User: What surface does this 91-residue minibinder cover on its target, a bacterial cupin domain-containing protein?

Target: MAGIETGGFDAPDESRTPERSKIDIVRMGSTTAARFSFQPGWKWSECIKPVAGTDSCQARHVGVVQSGRLHVTHEDGTEAEVGPGNAYVIEPGHDAWVVGDEDYVAFEFETRSVEDYAKGS

Starting binder: GVEREARRRNFEVFMLYSKEQLEAIYEVFKRFEGYPNSERDEGISELYRRFNIKNASEEEKARFDYLYVALIYAPIDTLLELLEKALKEKQ

Folding the sequences together gives this model.
């Protein structure tokens, strides 16, 4: 078990390109790093909702913005706009869209706990 | 509505996969029943490898991009129900 694991988003383990999007995945043991790129015009309720079939996004997001801007609304009535250098936690029950004419790029990180991993095996 | 249309689209996408591929999708995603959506990405990565998406045609990659979105964002119970229906139609 190595004490240091690295990877690069220019040579990701996986690359996915759904509508107006690119998601690059780097896996480092139990930790996953993702780089999300959304083009101008991307909006969850337009691009994802027809596939998800839910009123709002039910995923939880934790990350940091590299470039571009994203507007986020939540069912609880709150909203925010995030841009370069902003960190965020976005709880389930939200919609979001790219602001302006620049691509939105952000990094999200997730580490699976040992207990959660054992349940999933 | 939105739910009915999503179910129809997702079922149509599942029917583009072979019986063996649908069995793999079901096997992998049955394990996430009762877990948050964020946990599902490991299952996506497993299918990415098993279906050899890295080396797939552009058409197969595009199909997988739709599948990935459905598997991450749609309610797990709906996905499993649709997979069971698709498997029955492939028999």
């Amino acid at each position: 078990m190595a004490g240091i694991e690295t990877g690069g988003f220019d040579a990701p383990d996986e690359s996915r390109t759904p509508e107006r999007s690119k998601i690059d995945i780097v896996r480092m043991g139990s930790t996953t790093a993702a780089r999300f790129s959304f083009q101008p015009g991307w909006k969850w309720s337009e691009c994802i909702k027809p596939v998800a079939g839910t009123d709002s996004c039910q995923a939880r997001h934790v990350g940091v913005v590299q470039s571009g801007r994203l507007h986020v609304t939540h069912e609880d009535g709150t909203e925010a706009e995030v841009g370069p250098g902003n960190a965020y936690v976005i709880e389930p029950g939200h919609d979001a869209w790219v602001v302006g004419d620049e691509d939105y790029v952000a990094f999200e990180f997730e580490t699976r706990s040992v207990e959660d991993y054992a349940k999933g095996s | 509505g939105v739910e009915r249309e999503a179910r129809r689209r997702n079922f149509e996408v599942f029917m583009l996969y072979s019986k063996e591929q649908l069995e793999a999708i079901y096997e992998v995603f049955k394990r996430f029943e009762g877990y948050p959506n964020s946990e599902r990405d490991e299952g996506i990565s497993e299918l990415y490898r098993r279906f050899n998406i890295k080396n797939a045609s552009e058409e197969e990659k595009a199909r997988f991009d739709y599948l990935y979105v459905a598997l991450i964002y749609a309610p797990i119970d709906t996905l499993l129900e649709l997979l069971e229906k698709a498997l029955k139609e492939k028999q």

Model: It covers a charged patch around target E14, R16, R27, E110 and R112, and a hydrophobic patch formed by target P18, I48, V51 and A52. Binder helix 3 lies over the first, while helix 4 runs from R16 across the second. Every structure and outcome here is a computational prediction, with no laboratory measurement behind it. Each variant is built on the best design so far, the incumbent, and compared with it.

User: Binder S45, in helix 3, hydrogen-bonds to target E14 and R27. Is the binder improved by S to Q at position 45?

Model: It appears not; predicted binding worsens greatly, and no reliable bound arrangement emerges. Glutamine may be unable to reproduce serine's hydrogen bonds in this setting. S45 stays.

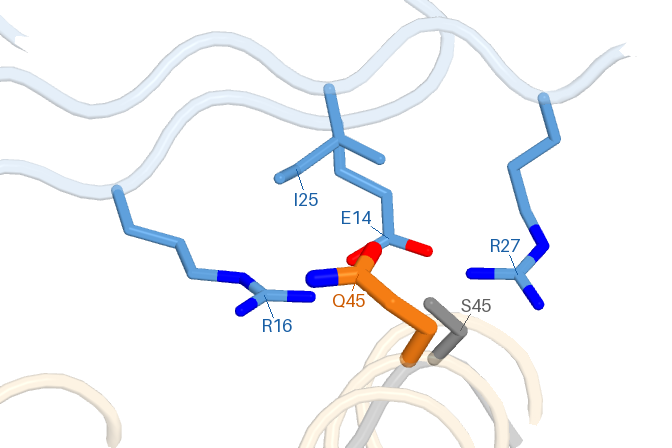
S to Q at position 45, overlaid on the earlier pose, with the old side chain gray, the new one orange, and target E14, R16, I25 and R27 blue. The close-ups each come from a single predicted structure, whose polar contacts are dashed; only those that persist from model to model count as bonds in the text.

User: Binder Y68, in helix 4, rests against target R16 and P18. Could you check whether Y to W at position 68 gives the target a stronger partner?

Model: No, a weaker one is predicted. Tryptophan keeps both contacts and also reaches target I23, so the contacts alone don't explain the decline.

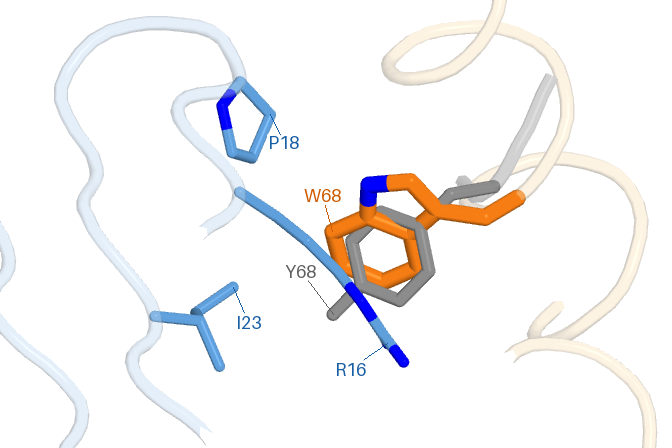
Y to W at position 68, with target R16, P18 and I23.

User: Binder D65, in helix 4, lies against target R16 and T17, hydrogen-bonding to the latter's side chain and backbone. Does D to E at position 65 favour binding or disfavour it?

Model: It strongly disfavours predicted binding, leaving no convincing docked position. The charge is unchanged, which suggests that the extra methylene carries the carboxylate out of register with T17.

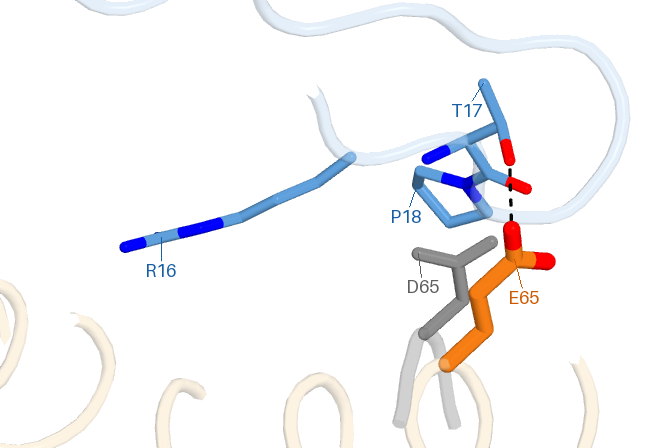
D to E at position 65, with target R16, T17 and P18.

User: Returning to binder S45 and its bonds to target E14 and R27, is the variant with S to D at position 45 a poorer binder than the incumbent?

Model: Yes, it is predicted to be far poorer, and its placement is uncertain. Aspartate may fit serine's hydrogen-bonding site badly, with too short a side chain to steer its charge away from E14.

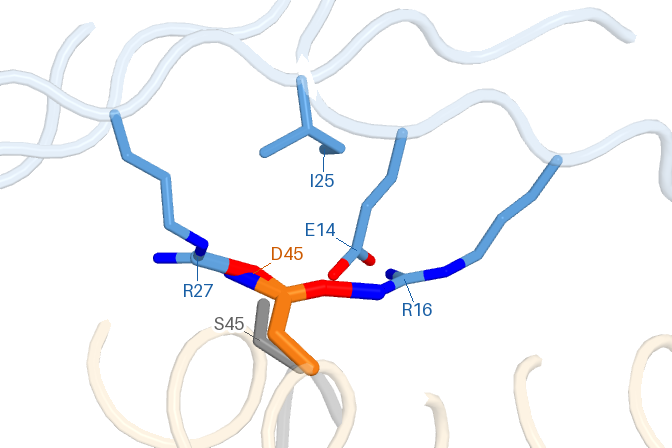
S to D at position 45, with target E14, R16, I25 and R27.

User: Binder A74, in the loop after helix 4, sits against target A52. Is the binder improved by A to T at position 74?

Model: It appears not; modelled binding falls sharply. Threonine only grazes target V51 and A52. Its branched, polar side chain probably cannot settle where alanine's methyl group fits.

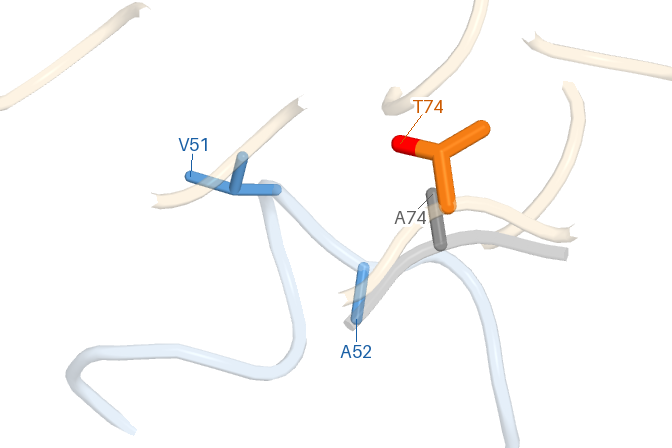
A to T at position 74, with target V51 and A52.

User: Would Y to E at position 68, replacing the ring against target R16 and P18, make a stronger partner?

Model: No, a weaker one is expected. Glutamate forms a salt bridge with R16, but the P18 contact goes, as does the bridge between binder E42 and target R112. The new charge pair apparently fails to repay those losses.

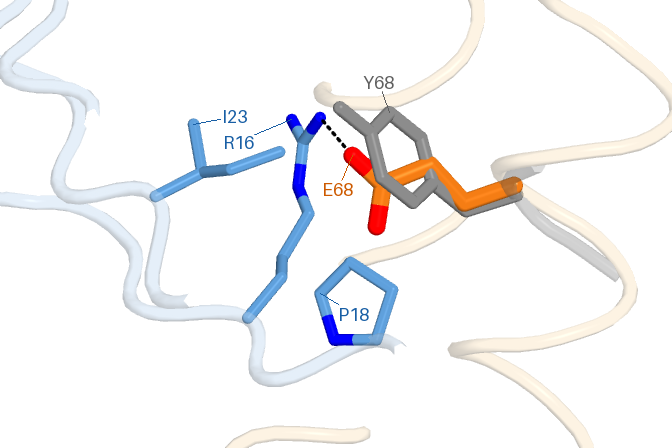
Y to E at position 68, with target R16, P18 and I23.

User: At that same tyrosine beside target R16 and P18, does Y to K at position 68 favour binding or disfavour it?

Model: It heavily disfavours computed binding, and no dependable complex results. Losing the ring while placing a positive charge near R16 is a plausible cause. Y68 stays.

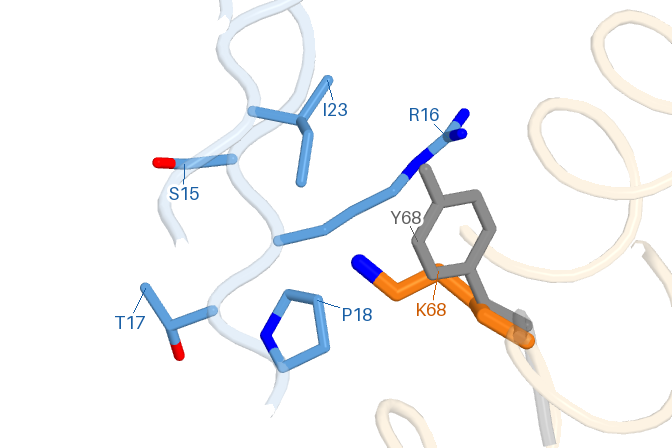
Y to K at position 68, overlaid on the earlier pose, with target S15, R16, T17, P18 and I23.

User: Binder Y48, in helix 3, leans on target E14. Does Y to K at position 48 make a poorer binder?

Model: Yes, a much poorer one in the prediction, with no well-defined placement. Although lysine could in principle pair with E14, the broad tyrosine ring seems to offer more here.

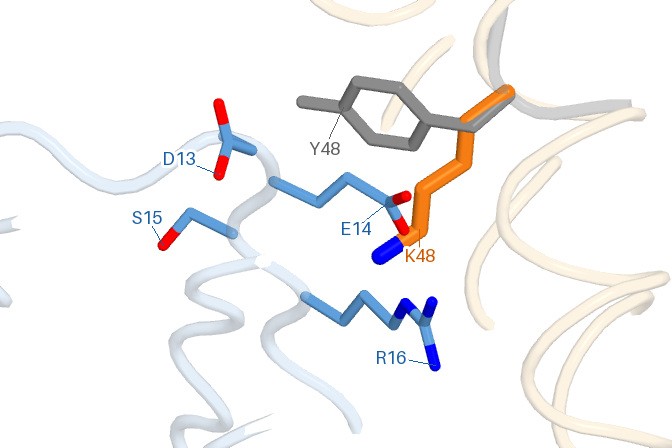
Y to K at position 48, overlaid on the earlier pose, with target D13, E14, S15 and R16.

User: Is the binder improved by D to W at position 65, replacing the aspartate that hydrogen-bonds to target T17?

Model: It appears not; predicted binding is far worse, and the binder finds no clear seat. Tryptophan lacks the carboxylate that bonds to T17, and its bulk probably crowds that target loop.

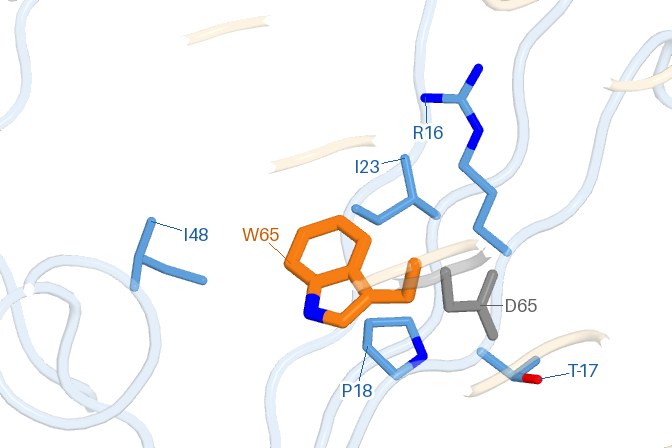
D to W at position 65, with target R16, T17, P18, I23 and I48.

User: Binder S38, in helix 3, hydrogen-bonds to target E110. Could you check whether S to Y at position 38 gives a stronger partner?

Model: No, a roughly equivalent one is predicted. Tyrosine makes no lasting target contact, suggesting that the serine's bond is dispensable. The starting design remains the incumbent.

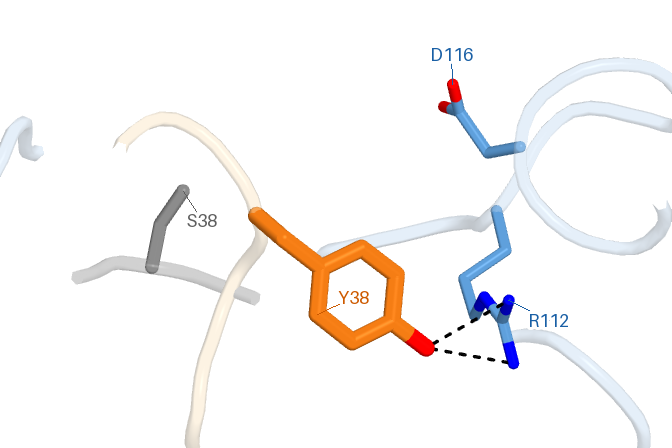
S to Y at position 38, with the old binder overlaid on the new pose, near target R112 and D116.

User: Binder Q21, in helix 2, has no consistent contact with the target. Does Q to K at position 21 favour binding or disfavour it?

Model: It favours predicted binding, and this variant becomes the incumbent. Lysine makes no consistent target contact either, so the contacts leave the gain unexplained.

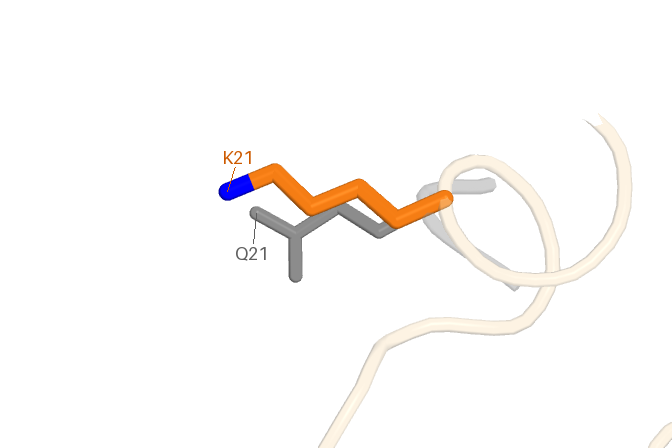
Q to K at position 21, with no target residue near enough to draw.

User: Binder N10, in helix 1, hydrogen-bonds to the backbone of target V51. Is the variant with N to T at position 10 a poorer binder than the incumbent?

Model: Yes, it is expected to be poorer. Threonine merely brushes V51, and binder V2 loses touch with target G53. The shorter side chain probably cannot reach the backbone as asparagine's amide does.

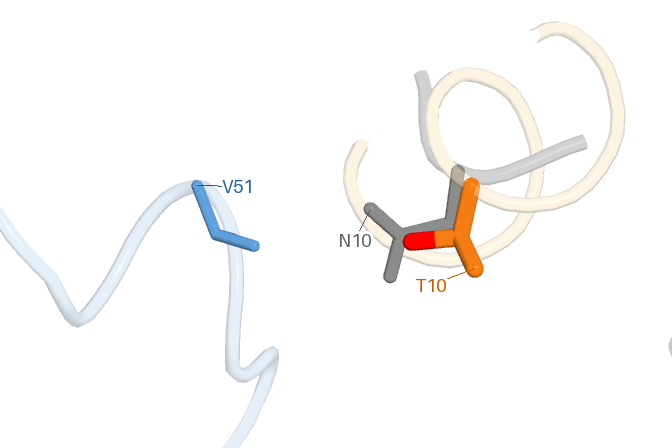
N to T at position 10, with target V51.

User: In the incumbent, binder E42 in helix 3 only skims target R27 and R112. Is the binder improved by E to P at position 42?

Model: It appears so; predicted binding improves, and P42 is carried forward with K21. Proline nestles against target E110, S113 and V114. Elsewhere, binder K30 meets target G120, and binder R31 hydrogen-bonds to the backbone of target V114, though it also nears the like-charged target K119. Proline often disrupts helices, but near the start of this one its compact ring may let the binder sit closer to the target's C-terminal stretch.

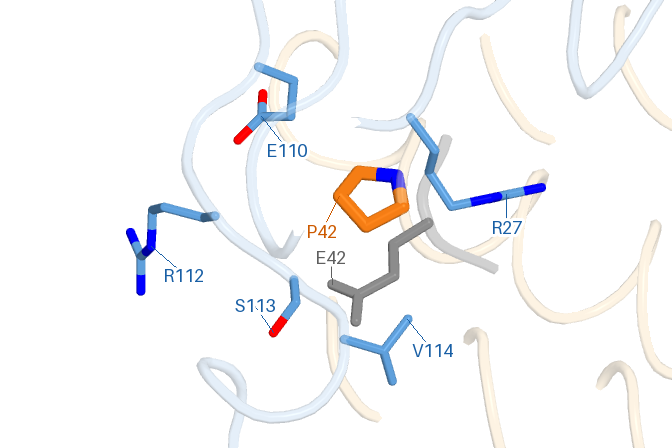
E to P at position 42, with target R27, E110, R112, S113 and V114.

User: Binder S38 now rests against target R60. Does S to E at position 38 give the target a stronger partner?

Model: Yes, a stronger one is predicted, and E38 joins the incumbent. Glutamate keeps the R60 contact and hydrogen-bonds to its backbone, while binder D65 gains packing against target R16. The longer reach to that backbone may account for the benefit; no salt bridge with R60 appears.

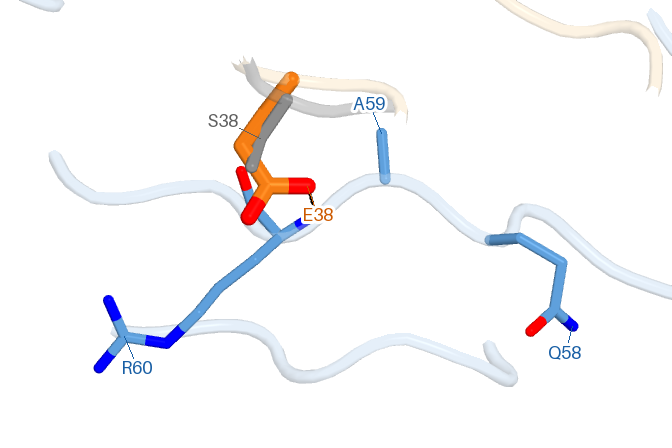
S to E at position 38, with target Q58, A59 and R60.

User: Binder D65 now touches target R16, T17 and P18 and retains its hydrogen bonds to T17. Does D to G at position 65 favour binding or disfavour it?

Model: It disfavours modelled binding. Glycine has only a glancing contact with P18. Binder A6 picks up target V51, and binder E39 gains a backbone hydrogen bond with target Y117, but these seem not to replace the grip on T17. D65 stays.

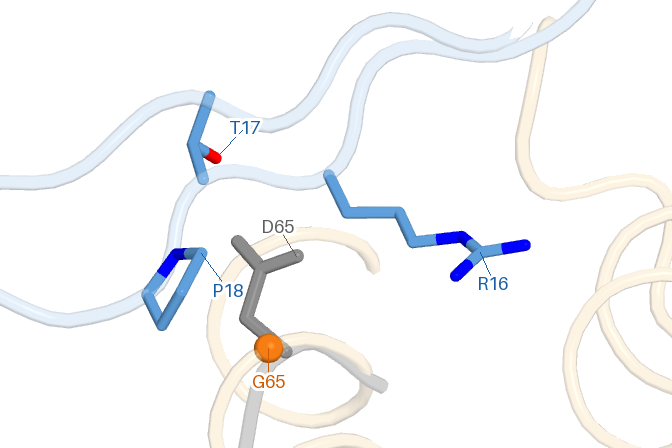
D to G at position 65, with target R16, T17 and P18.

User: Binder G43, in helix 3, lightly brushes target V114. Does G to A at position 43 make a poorer binder?

Model: Yes, a poorer one is predicted. Alanine holds no target contact, and binder R31 loses its bond to target V114 and its contact with target K119. The added methyl may shift how the binder's helices sit against that stretch.

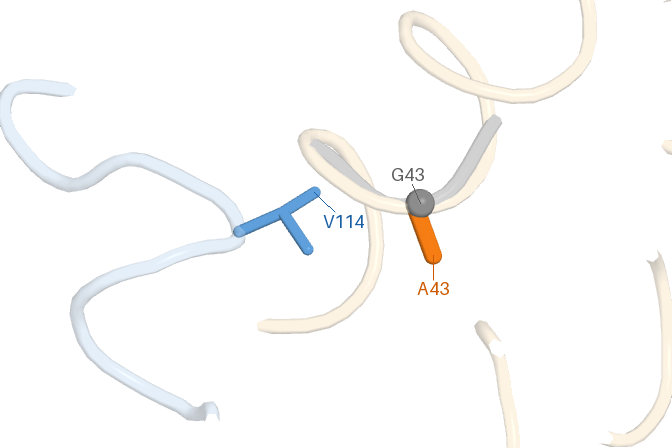
G to A at position 43, with target V114.

User: Binder D41, in helix 3, forms a salt bridge with target R16. Is the binder improved by D to P at position 41?

Model: It appears not; computed binding drops steeply. Proline makes no stable target contact, binder R31 loses its hold on target V114 and Y117, and binder R49 comes near the similarly positive target R27. The missing salt bridge is a likely cause, perhaps compounded by distortion of the helix.

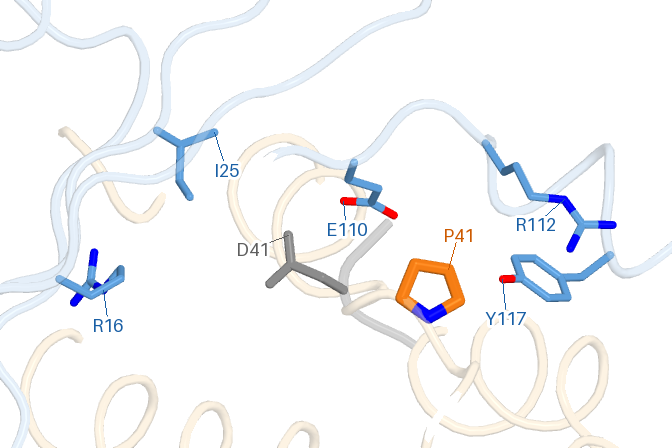
D to P at position 41, with target R16, I25, E110, R112 and Y117.

User: Binder Y73, in helix 4, fits against target W44, I48, A52 and C57. Could you check whether Y to L at position 73 gives a stronger partner?

Model: No, a weaker one is expected. Leucine retains only A52. Binder R31 also loses its bond to target V114, and binder P42 parts from target E110. Leucine is hydrophobic, but seems too small to span this patch.

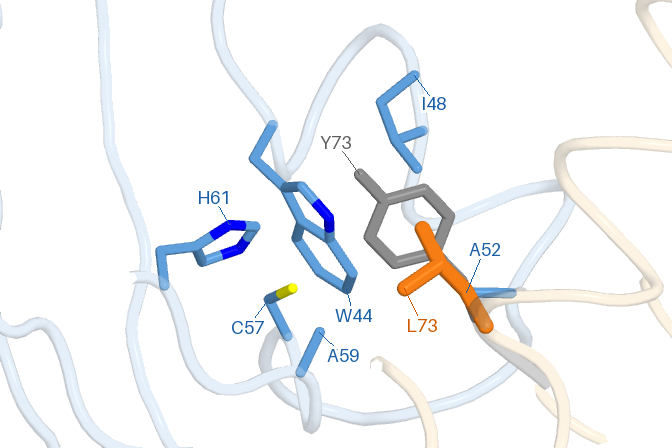
Y to L at position 73, with target W44, I48, A52, C57, A59 and H61.

User: Binder S45 now hydrogen-bonds to target E14 and R16. Does S to E at position 45 favour binding or disfavour it?

Model: Neither, it seems; predicted binding is about the same, so S45 stays. Glutamate forms a salt bridge with target R27 and a hydrogen bond with target T32, perhaps offset by repulsion from E14. Neither size nor charge alone therefore explains the glutamine and aspartate results, although those come from a different incumbent.

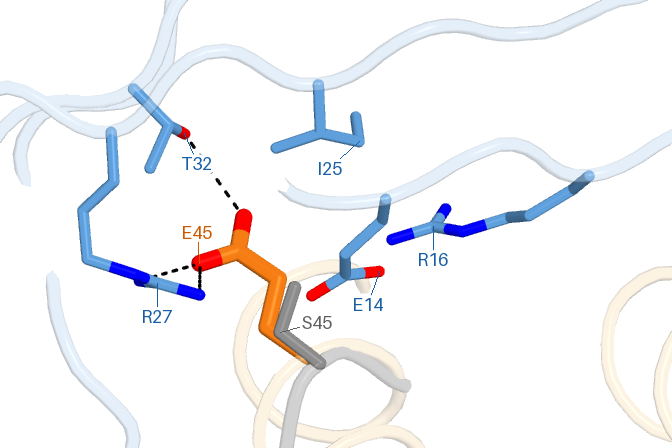
S to E at position 45, with target E14, R16, I25, R27 and T32.

User: Which design is best overall?

Model: The one combining Q to K at position 21, S to E at position 38 and E to P at position 42. It is predicted to bind far better than the start, with a confidently modelled interface.

Final binder: GVEREARRRNFEVFMLYSKEKLEAIYEVFKRFEGYPNEERDPGISELYRRFNIKNASEEEKARFDYLYVALIYAPIDTLLELLEKALKEKQ

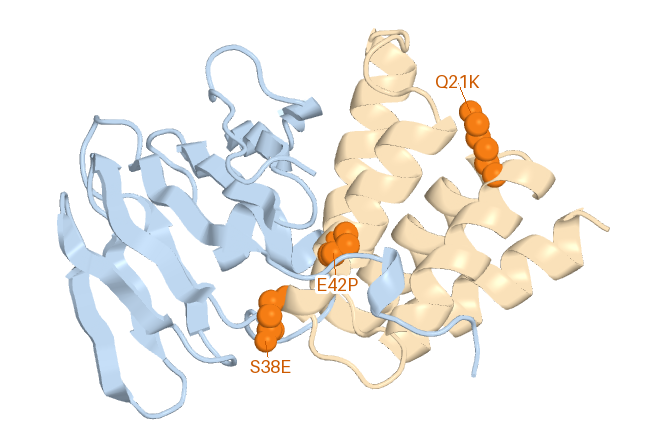
The whole final complex, with the target pale blue, the binder pale orange and the side chains that differ from the start as orange spheres.

User: What does this target want from a binder?

Model: Along target E14 to P18, the predictions favour aspartate at binder 41 to pair with target R16, aspartate at 65 to hydrogen-bond with target T17, and tyrosines at 48 and 68 for packing. Binder position 45 suits serine, with glutamate tolerated in the final design.

Around target V51 and A52, they favour a broad aromatic ring at binder 73, a small alanine at 74 and an asparagine at 10 that reaches the target backbone. Binder Y66 and V69 also cover this patch, though no variant tests them. Toward target R60 and the C-terminal stretch, they favour binder E38, P42 and G43. Binder K21 is preferred without an evident interface role.

The predictions argue against lengthening or removing the side chain of binder D65, placing lysine at 48 or 68, putting glutamine or aspartate at 45, enlarging 43 or 74, and trading the salt bridge at 41 for proline. An added contact is no guarantee of a predicted gain, as tryptophan at 68 shows.